The target was a DUF7079 domain-containing protein from Flavobacteriales.

Target sequence: MKEEINIKERKPIWIVLSEFYLDTELQEHDFRYIAKIIINSPYSLEKVKEINVFEVFPVLQSNLLSVAGEWAGFNEEWLITEILSSLQNRNKLQELNIKAQFKIHKWMQKDYWEKIEQIYDQIKSGYH

Starting minibinder sequence: SREERIRRVAERLARYTRLFREEVREDAAAGLGGEDEREAALREPLFLHLATAHIRELLRLASQ

Predicted starting complex, target first:
Amino acid sequence: MKEEINIKERKPIWIVLSEFYLDTELQEHDFRYIAKIIINSPYSLEKVKEINVFEVFPVLQSNLLSVAGEWAGFNEEWLITEILSSLQNRNKLQELNIKAQFKIHKWMQKDYWEKIEQIYDQIKSGYH
Amino acid sequence: SREERIRRVAERLARYTRLFREEVREDAAAGLGGEDEREAALREPLFLHLATAHIRELLRLASQ
Repeated sequence: MKEEINIKERKPIWIVLSEFYLDTELQEHDFRYIAKIIINSPYSLEKVKEINVFEVFPVLQSNLLSVAGEWAGFNEEWLITEILSSLQNRNKLQELNIKAQFKIHKWMQKDYWEKIEQIYDQIKSGYH
Repeated sequence: SREERIRRVAERLARYTRLFREEVREDAAAGLGGEDEREAALREPLFLHLATAHIRELLRLASQ
């Protein structure tokens, strides 16, 4: 059974994940912001990683393959439309292909996840 | 500016080069077999494509 997506809840996650795919390298303040958005969301960190792989990566990875890609930010309405279009009629073969492709590409964002996870864990353990 | 663009492209090339070298080192340390080895082999063409595209852009900018 397909997941029912609450767009209002999902949109902030899609937007912060899109920053992984900009031509501009993320900095410490970006990692803190992204970690806080994830923590304040209804999703676990594991779920957010799944959203990245299956929902954002298929739409945006091509921007990283272009030297002249987007560097300032993706248009939000365009991003939401493209993600929803990409999810339309998604089947198991497409999911397997996306997973295989992500394994080939994930090294390009590995350092970002390491920094975000560290900040996420720090906030969770000492948040008060 | 052209100088800012050159810096940005060079920094991105340097980051991808560092990340790819770390990935290759980790693959070698982990040992290889089956699907992991095949996936590792596909990362090199991806990196070479990215590096070539960035180097070509740097050369284009230098010729202006």

All structures and outcomes here were computed, and none has been tested experimentally.

## Variant 1

Per the model, R12L/R15K/R43M/F47H greatly impaired recognition of the target relative to the starting design, which remained the reference. On binder helix 1, Arg12 and Arg15 had formed salt bridges with the target's Asp23 and Asp111, respectively, and hydrogen bonds to its backbone. On helix 2, Arg43 and Phe47 had packed against target Trp107. Leucine cannot make a salt bridge and lysine offers fewer hydrogen-bonding options than arginine, but the variant could not be placed reliably, so its new contacts were unknown.

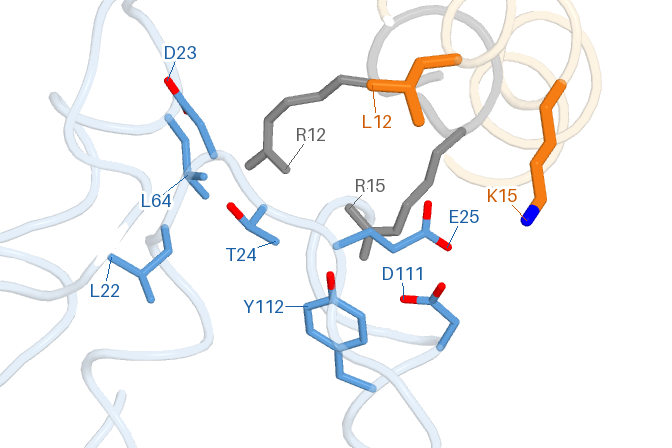
R12L and R15K are overlaid on the reference pose near target Asp23, Glu25 and Asp111, with old side chains gray, new ones orange and target residues blue. In every panel, a dashed line is a polar contact in that particular model; some don't hold up in repeat predictions, and the text doesn't count them.

## Variant 2

R5Y/R8Q/L19F/R43F brought a large predicted loss in affinity and was discarded. Binder Arg5 had hydrogen-bonded to the backbone of target Val67, Arg8 had touched target Trp71, and Leu19 and Arg43 had both rested against target Trp107. Two new phenylalanines may have crowded that tryptophan, although no dependable pose emerged to show it.

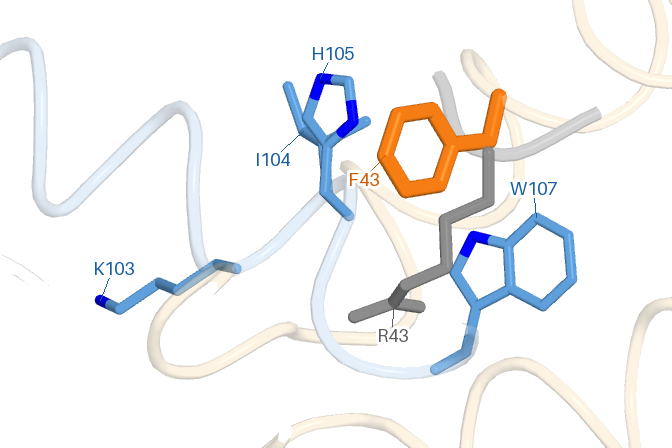
R43F is overlaid on the reference pose beside target Ile104 and Trp107.

## Variant 3

D36E/E37A appeared to help binding in the model, and this variant became the reference. Neither helix 2 position touched the target steadily before or afterward, but binder His49 gained a hydrogen bond to the backbone of target Leu65. The effect was presumably indirect, perhaps because glutamate and alanine favor a helix more than aspartate does.

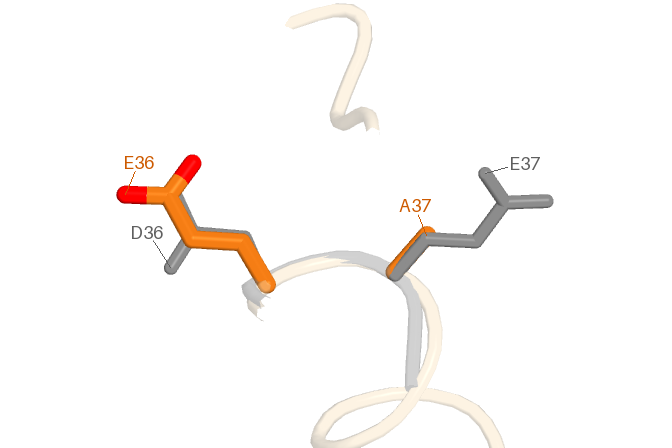
D36E and E37A are shown, with no target residue near enough to draw.

## Variant 4

With E11L/R15Y/L42R, the reference was predicted to remain by far the better binder. E11L removed a negative charge near target Glu25, which could have helped. However, R15Y removed the partner of target Asp111, and L42R put a charge where leucine had met the nonpolar target Ile104. Either might have outweighed that benefit; the pose was too uncertain to tell.

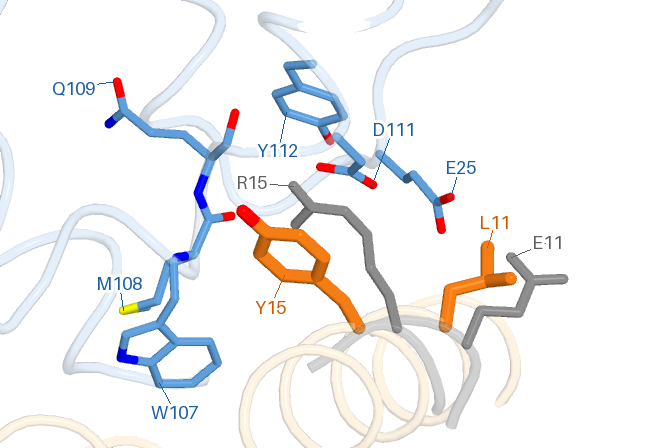
R15Y and E11L are overlaid on the reference pose near target Glu25, Asp111 and Tyr112.

## Variant 5

For A10S/E11A/Y16F/L50V, the computed result was a gain in binding, and all four mutations were carried forward. Binder Ala11 removed the like charge near target Glu25, while position 10 still made no steady contact. Tyr16 had packed against target Trp107 and Met108; Phe16, lacking the hydroxyl, met Leu64 and Met108. The smaller Val50 kept only Met108, giving up the target's Leu65 and Trp107.

Binder Leu46 now reached Leu65, and Arg12 gained a hydrogen bond to the target backbone at Leu64, although the His49 bond disappeared. Less repulsion and a better nonpolar fit were both plausible, but no mutation could be credited alone.

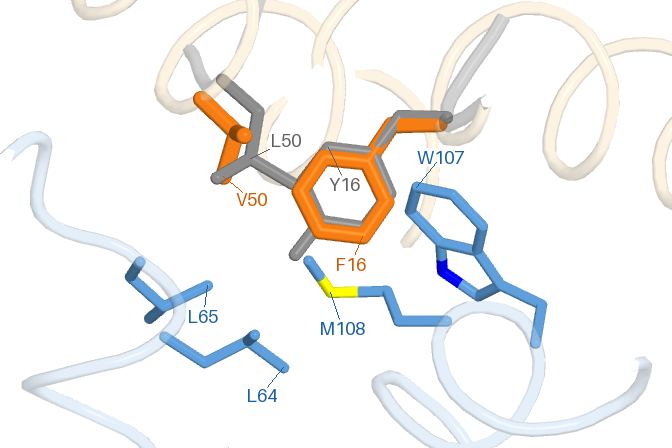
L50V and Y16F are shown with target Leu64, Leu65, Trp107 and Met108.

## Variant 6

A11R/F20L/L42M/E57L was expected to bind much more weakly than the reference and was dropped. Binder position 11 still grazed target Glu25, and positions 20, 42 and 57 still met target Trp107, Ile104 and Val67, respectively. The contacts did not explain the loss, though leucine may have covered the tryptophan less well than an aromatic ring.

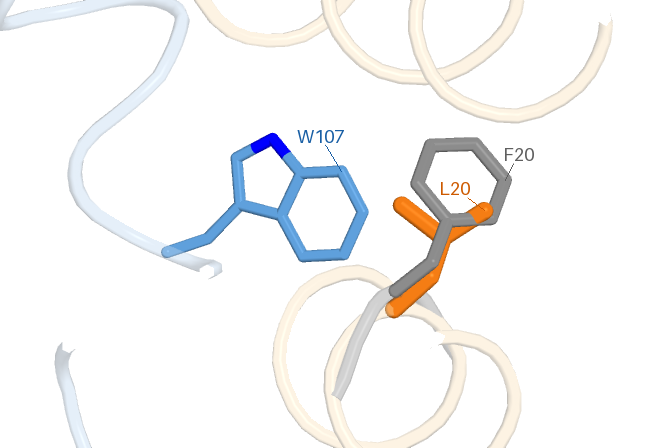
F20L is shown beside target Trp107.

## Variant 7

E39Y/R43W/L46M/A53M sharply impaired modelled recognition and was rejected. Binder Tyr39 added contact with target Ile104, and Met53 with Val67. However, Trp43 lost the arginine's hydrogen bond to the backbone of target Lys103, and Met46 lost the leucine's contacts with Ile104 and Trp107. Binder Phe20 and Val50 also parted from target Trp107 and Met108, suggesting that the added bulk disturbed neighboring packing.

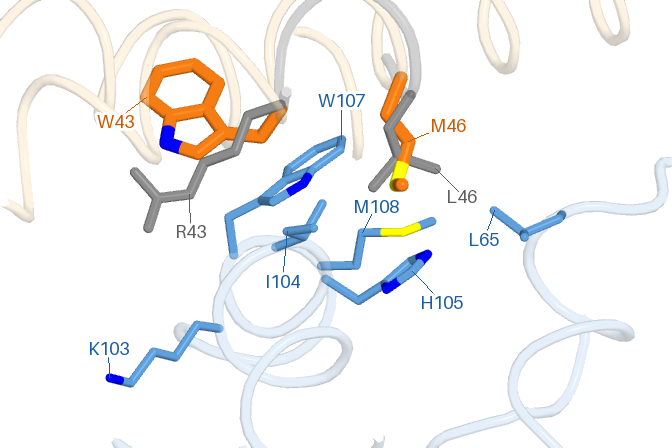
L46M and R43W are shown with target Leu65, Lys103, Ile104, His105 and Trp107.

## Variant 8

A11P/R18H/E26M gave a predicted loss in affinity, so the reference stood. Binder Arg18 and Glu26 had formed salt bridges with target Asp111 and Lys110; His18 made no steady contact, and Met26 only brushed the lysine. Pro11, like alanine, scarcely reached target Glu25, but proline lacks a backbone amide hydrogen and may have strained helix 1.

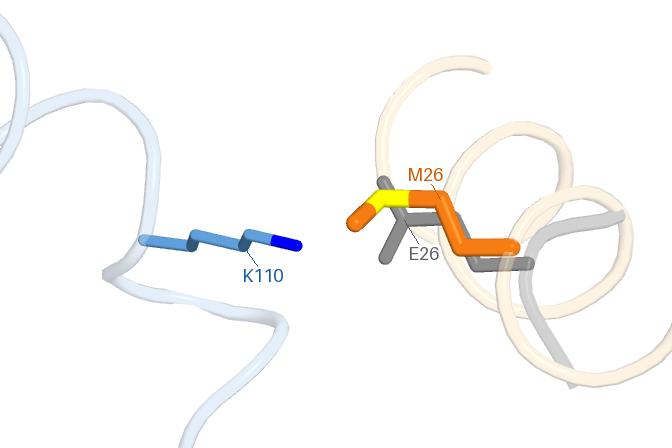
E26M is shown beside target Lys110.

## Variant 9

F16L/E26K appeared to hurt binding in the model and was not kept. Binder Leu16 packed against target Trp107 and Met108 but lost Leu64, while Lys26 replaced the salt bridge to target Lys110 with neighboring positive charges. Binder Arg12 also lost its hydrogen bond to the backbone of target Asp23. Both Glu26 replacements fared worse, consistent with a useful charge pair, though neither was tested alone.

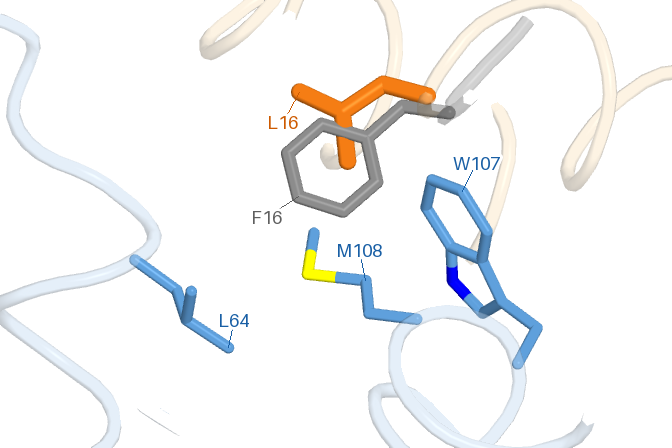
F16L is shown with target Leu64, Trp107 and Met108.

## Variant 10

With S1R/L46N, the reference was expected to remain much the stronger binder and was retained. Binder position 1 had no steady target contact in either form, making position 46 the likelier cause. Leu46 had nestled among the target's Leu65, Ile104, His105 and Trp107. Asn46 lost Leu65 but hydrogen-bonded to His105 and Trp107. Those bonds probably did not repay the cost of taking a polar amide out of water.

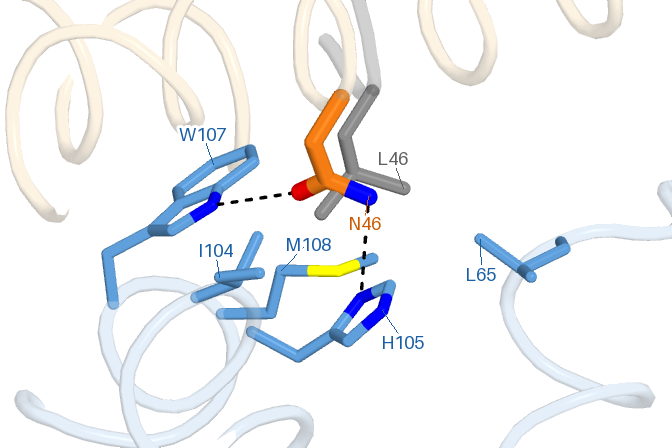
L46N is shown among target Leu65, Ile104, His105 and Trp107.

## Variant 11

For G33S/E39V/P45R, the computed result was a gain in binding, and this variant became the reference. Binder positions 33, in a loop, and 45, in helix 2, made no steady target contact before or after. Glu39 had packed against target Lys103, whereas Val39 only skimmed Lys103 and Ile104, and binder Arg43 now lay near the like-charged target Lys106. These contacts did not account for the gain. Replacing a flexible glycine and a proline within a helix may have steadied the binder.

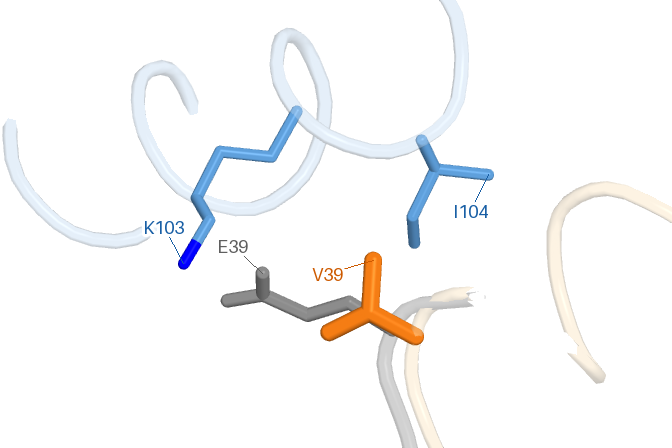
E39V is shown with target Lys103 and Ile104.

## Variant 12

R18Q/L46V was predicted to bind about as well as the reference, which was retained. Binder Gln18 gave up the salt bridge to target Asp111, suggesting that this bridge was dispensable. Val46 kept only target His105 of the leucine's four partners, while binder Val50 picked up Leu65, perhaps compensating.

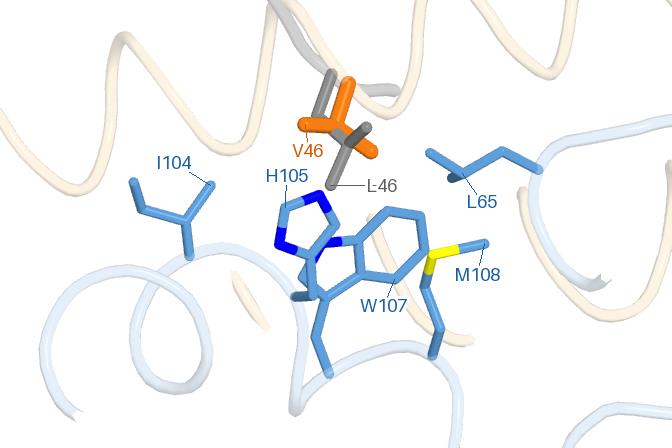
L46V is shown among target Leu65, Ile104, His105 and Trp107.

## Variant 13

Per the model, R15E/F16L/F20E/F47M severely impaired recognition and was discarded. It removed three binder phenylalanines that had packed against target Trp107, and put an acid where Arg15 had paired with target Asp111. No trustworthy pose was obtained, but charge repulsion and lost aromatic packing were both plausible causes.

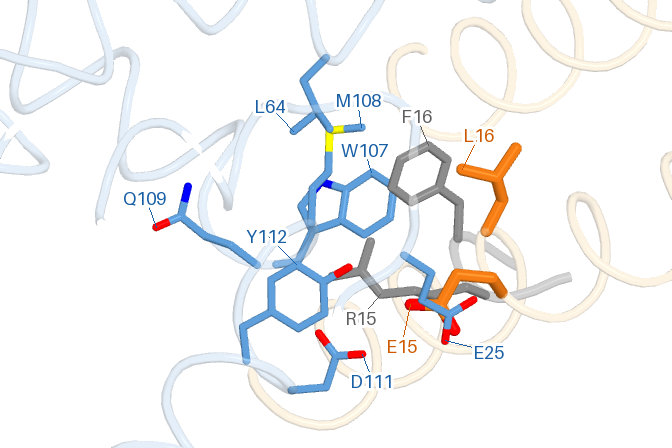
R15E and F16L are overlaid on the reference pose near target Glu25, Leu64, Trp107 and Asp111.

## Variant 14

R43K/L46W made no real difference to predicted affinity, and the reference stayed. Binder Lys43 kept the packing against target Ile104 and Trp107, losing both the hydrogen bond to Lys103 and the like-charge approach to Lys106. Trp46 met target Leu65, Ile104 and His105 but not Trp107, and binder Val50 again reached Leu65. Position 46 thus seemed to accept nonpolar side chains of very different sizes.

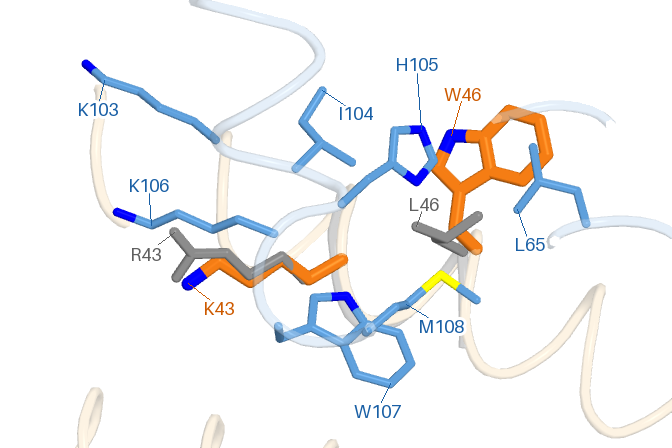
L46W and R43K are shown with target Leu65, Lys103, Ile104, His105 and Trp107.

## Variant 15

R15E/F20L appeared to hurt modelled binding badly and was rejected. Binder Arg15 had paired with target Asp111, hydrogen-bonded to the Met108 backbone and packed against Glu25 and Tyr112. Glu15 lost all of this and faced the like charge of Glu25. Binder Leu20 still touched target Trp107, but Arg12 and Phe16 lost their contacts with target Leu64. The charge reversal was an obvious suspect, although F20L had also accompanied a large loss in variant 6.

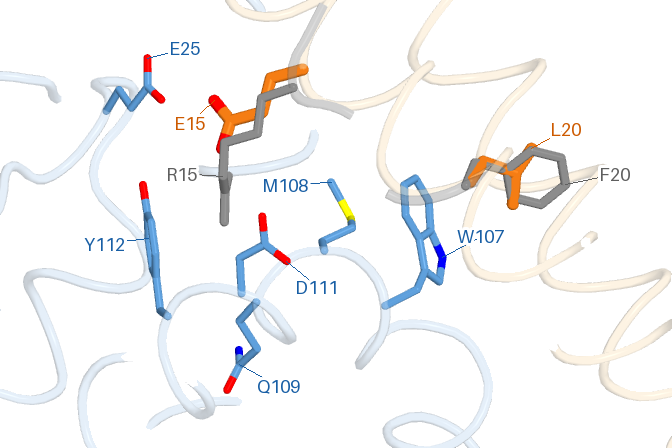
R15E and F20L are shown with target Glu25, Trp107, Met108 and Asp111.

## Variant 16

With F20V/H54N/E57D, the reference was predicted to remain far stronger as a binder. Binder Val20 still met target Trp107 and Asp57 still met Val67, but Asn54 hardly reached Val67, against which histidine had packed. Binder Val9, Phe16 and Arg43 also lost contacts with target Val67, Leu64 and Lys103, respectively. Three smaller side chains may have loosened the fit across both helices.

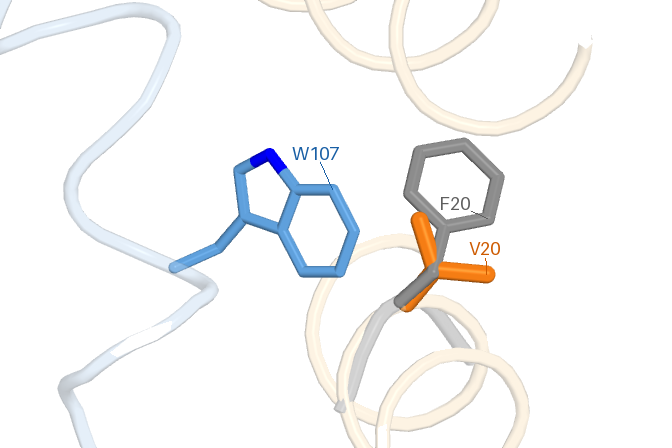
F20V is shown beside target Trp107.

## The final design

Variant 11 was the best overall, with a confidently modelled interface and far better predicted binding than the starting design. It carried A10S/E11A/Y16F/G33S/D36E/E37A/E39V/P45R/L50V.

Final sequence: SREERIRRVSARLARFTRLFREEVREDAAAGLSGEEARVAALRERLFLHVATAHIRELLRLASQ

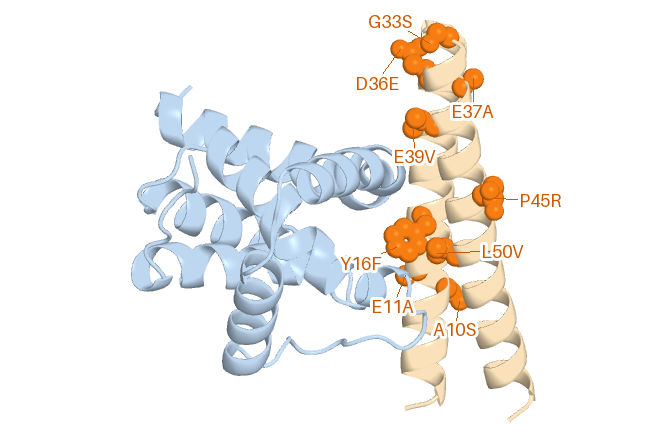
The final complex is shown with the target pale blue, the binder pale orange and side chains that differ from the start as orange spheres.

The predictions favored nonpolar packing around the target's Trp107 and Met108, supplied by binder Phe16, Leu19, Phe20, Phe47 and Val50. Every variant that replaced Phe20 fared far worse, though always with other mutations. Binder Leu42 covered target Ile104, while Val9, His54 and Glu57 surrounded target Val67. Binder position 46 appeared to suit leucine, valine or tryptophan, and position 43 a long, basic arginine or lysine.

Around this core, the predictions favored complementary charges: binder Arg12 against target Asp23, Arg15 against Asp111, and Glu26 against Lys110. No variant lacking Arg15 held up, whereas Arg18 seemed optional. The changes to avoid appeared to be charge reversal at binder positions 15 or 26, a polar residue at 46, smaller side chains at 20, and several bulky additions to helix 2 at once. Gains also came from variants that mainly altered positions outside the interface, suggesting that the binder's own helices and loop deserved attention too.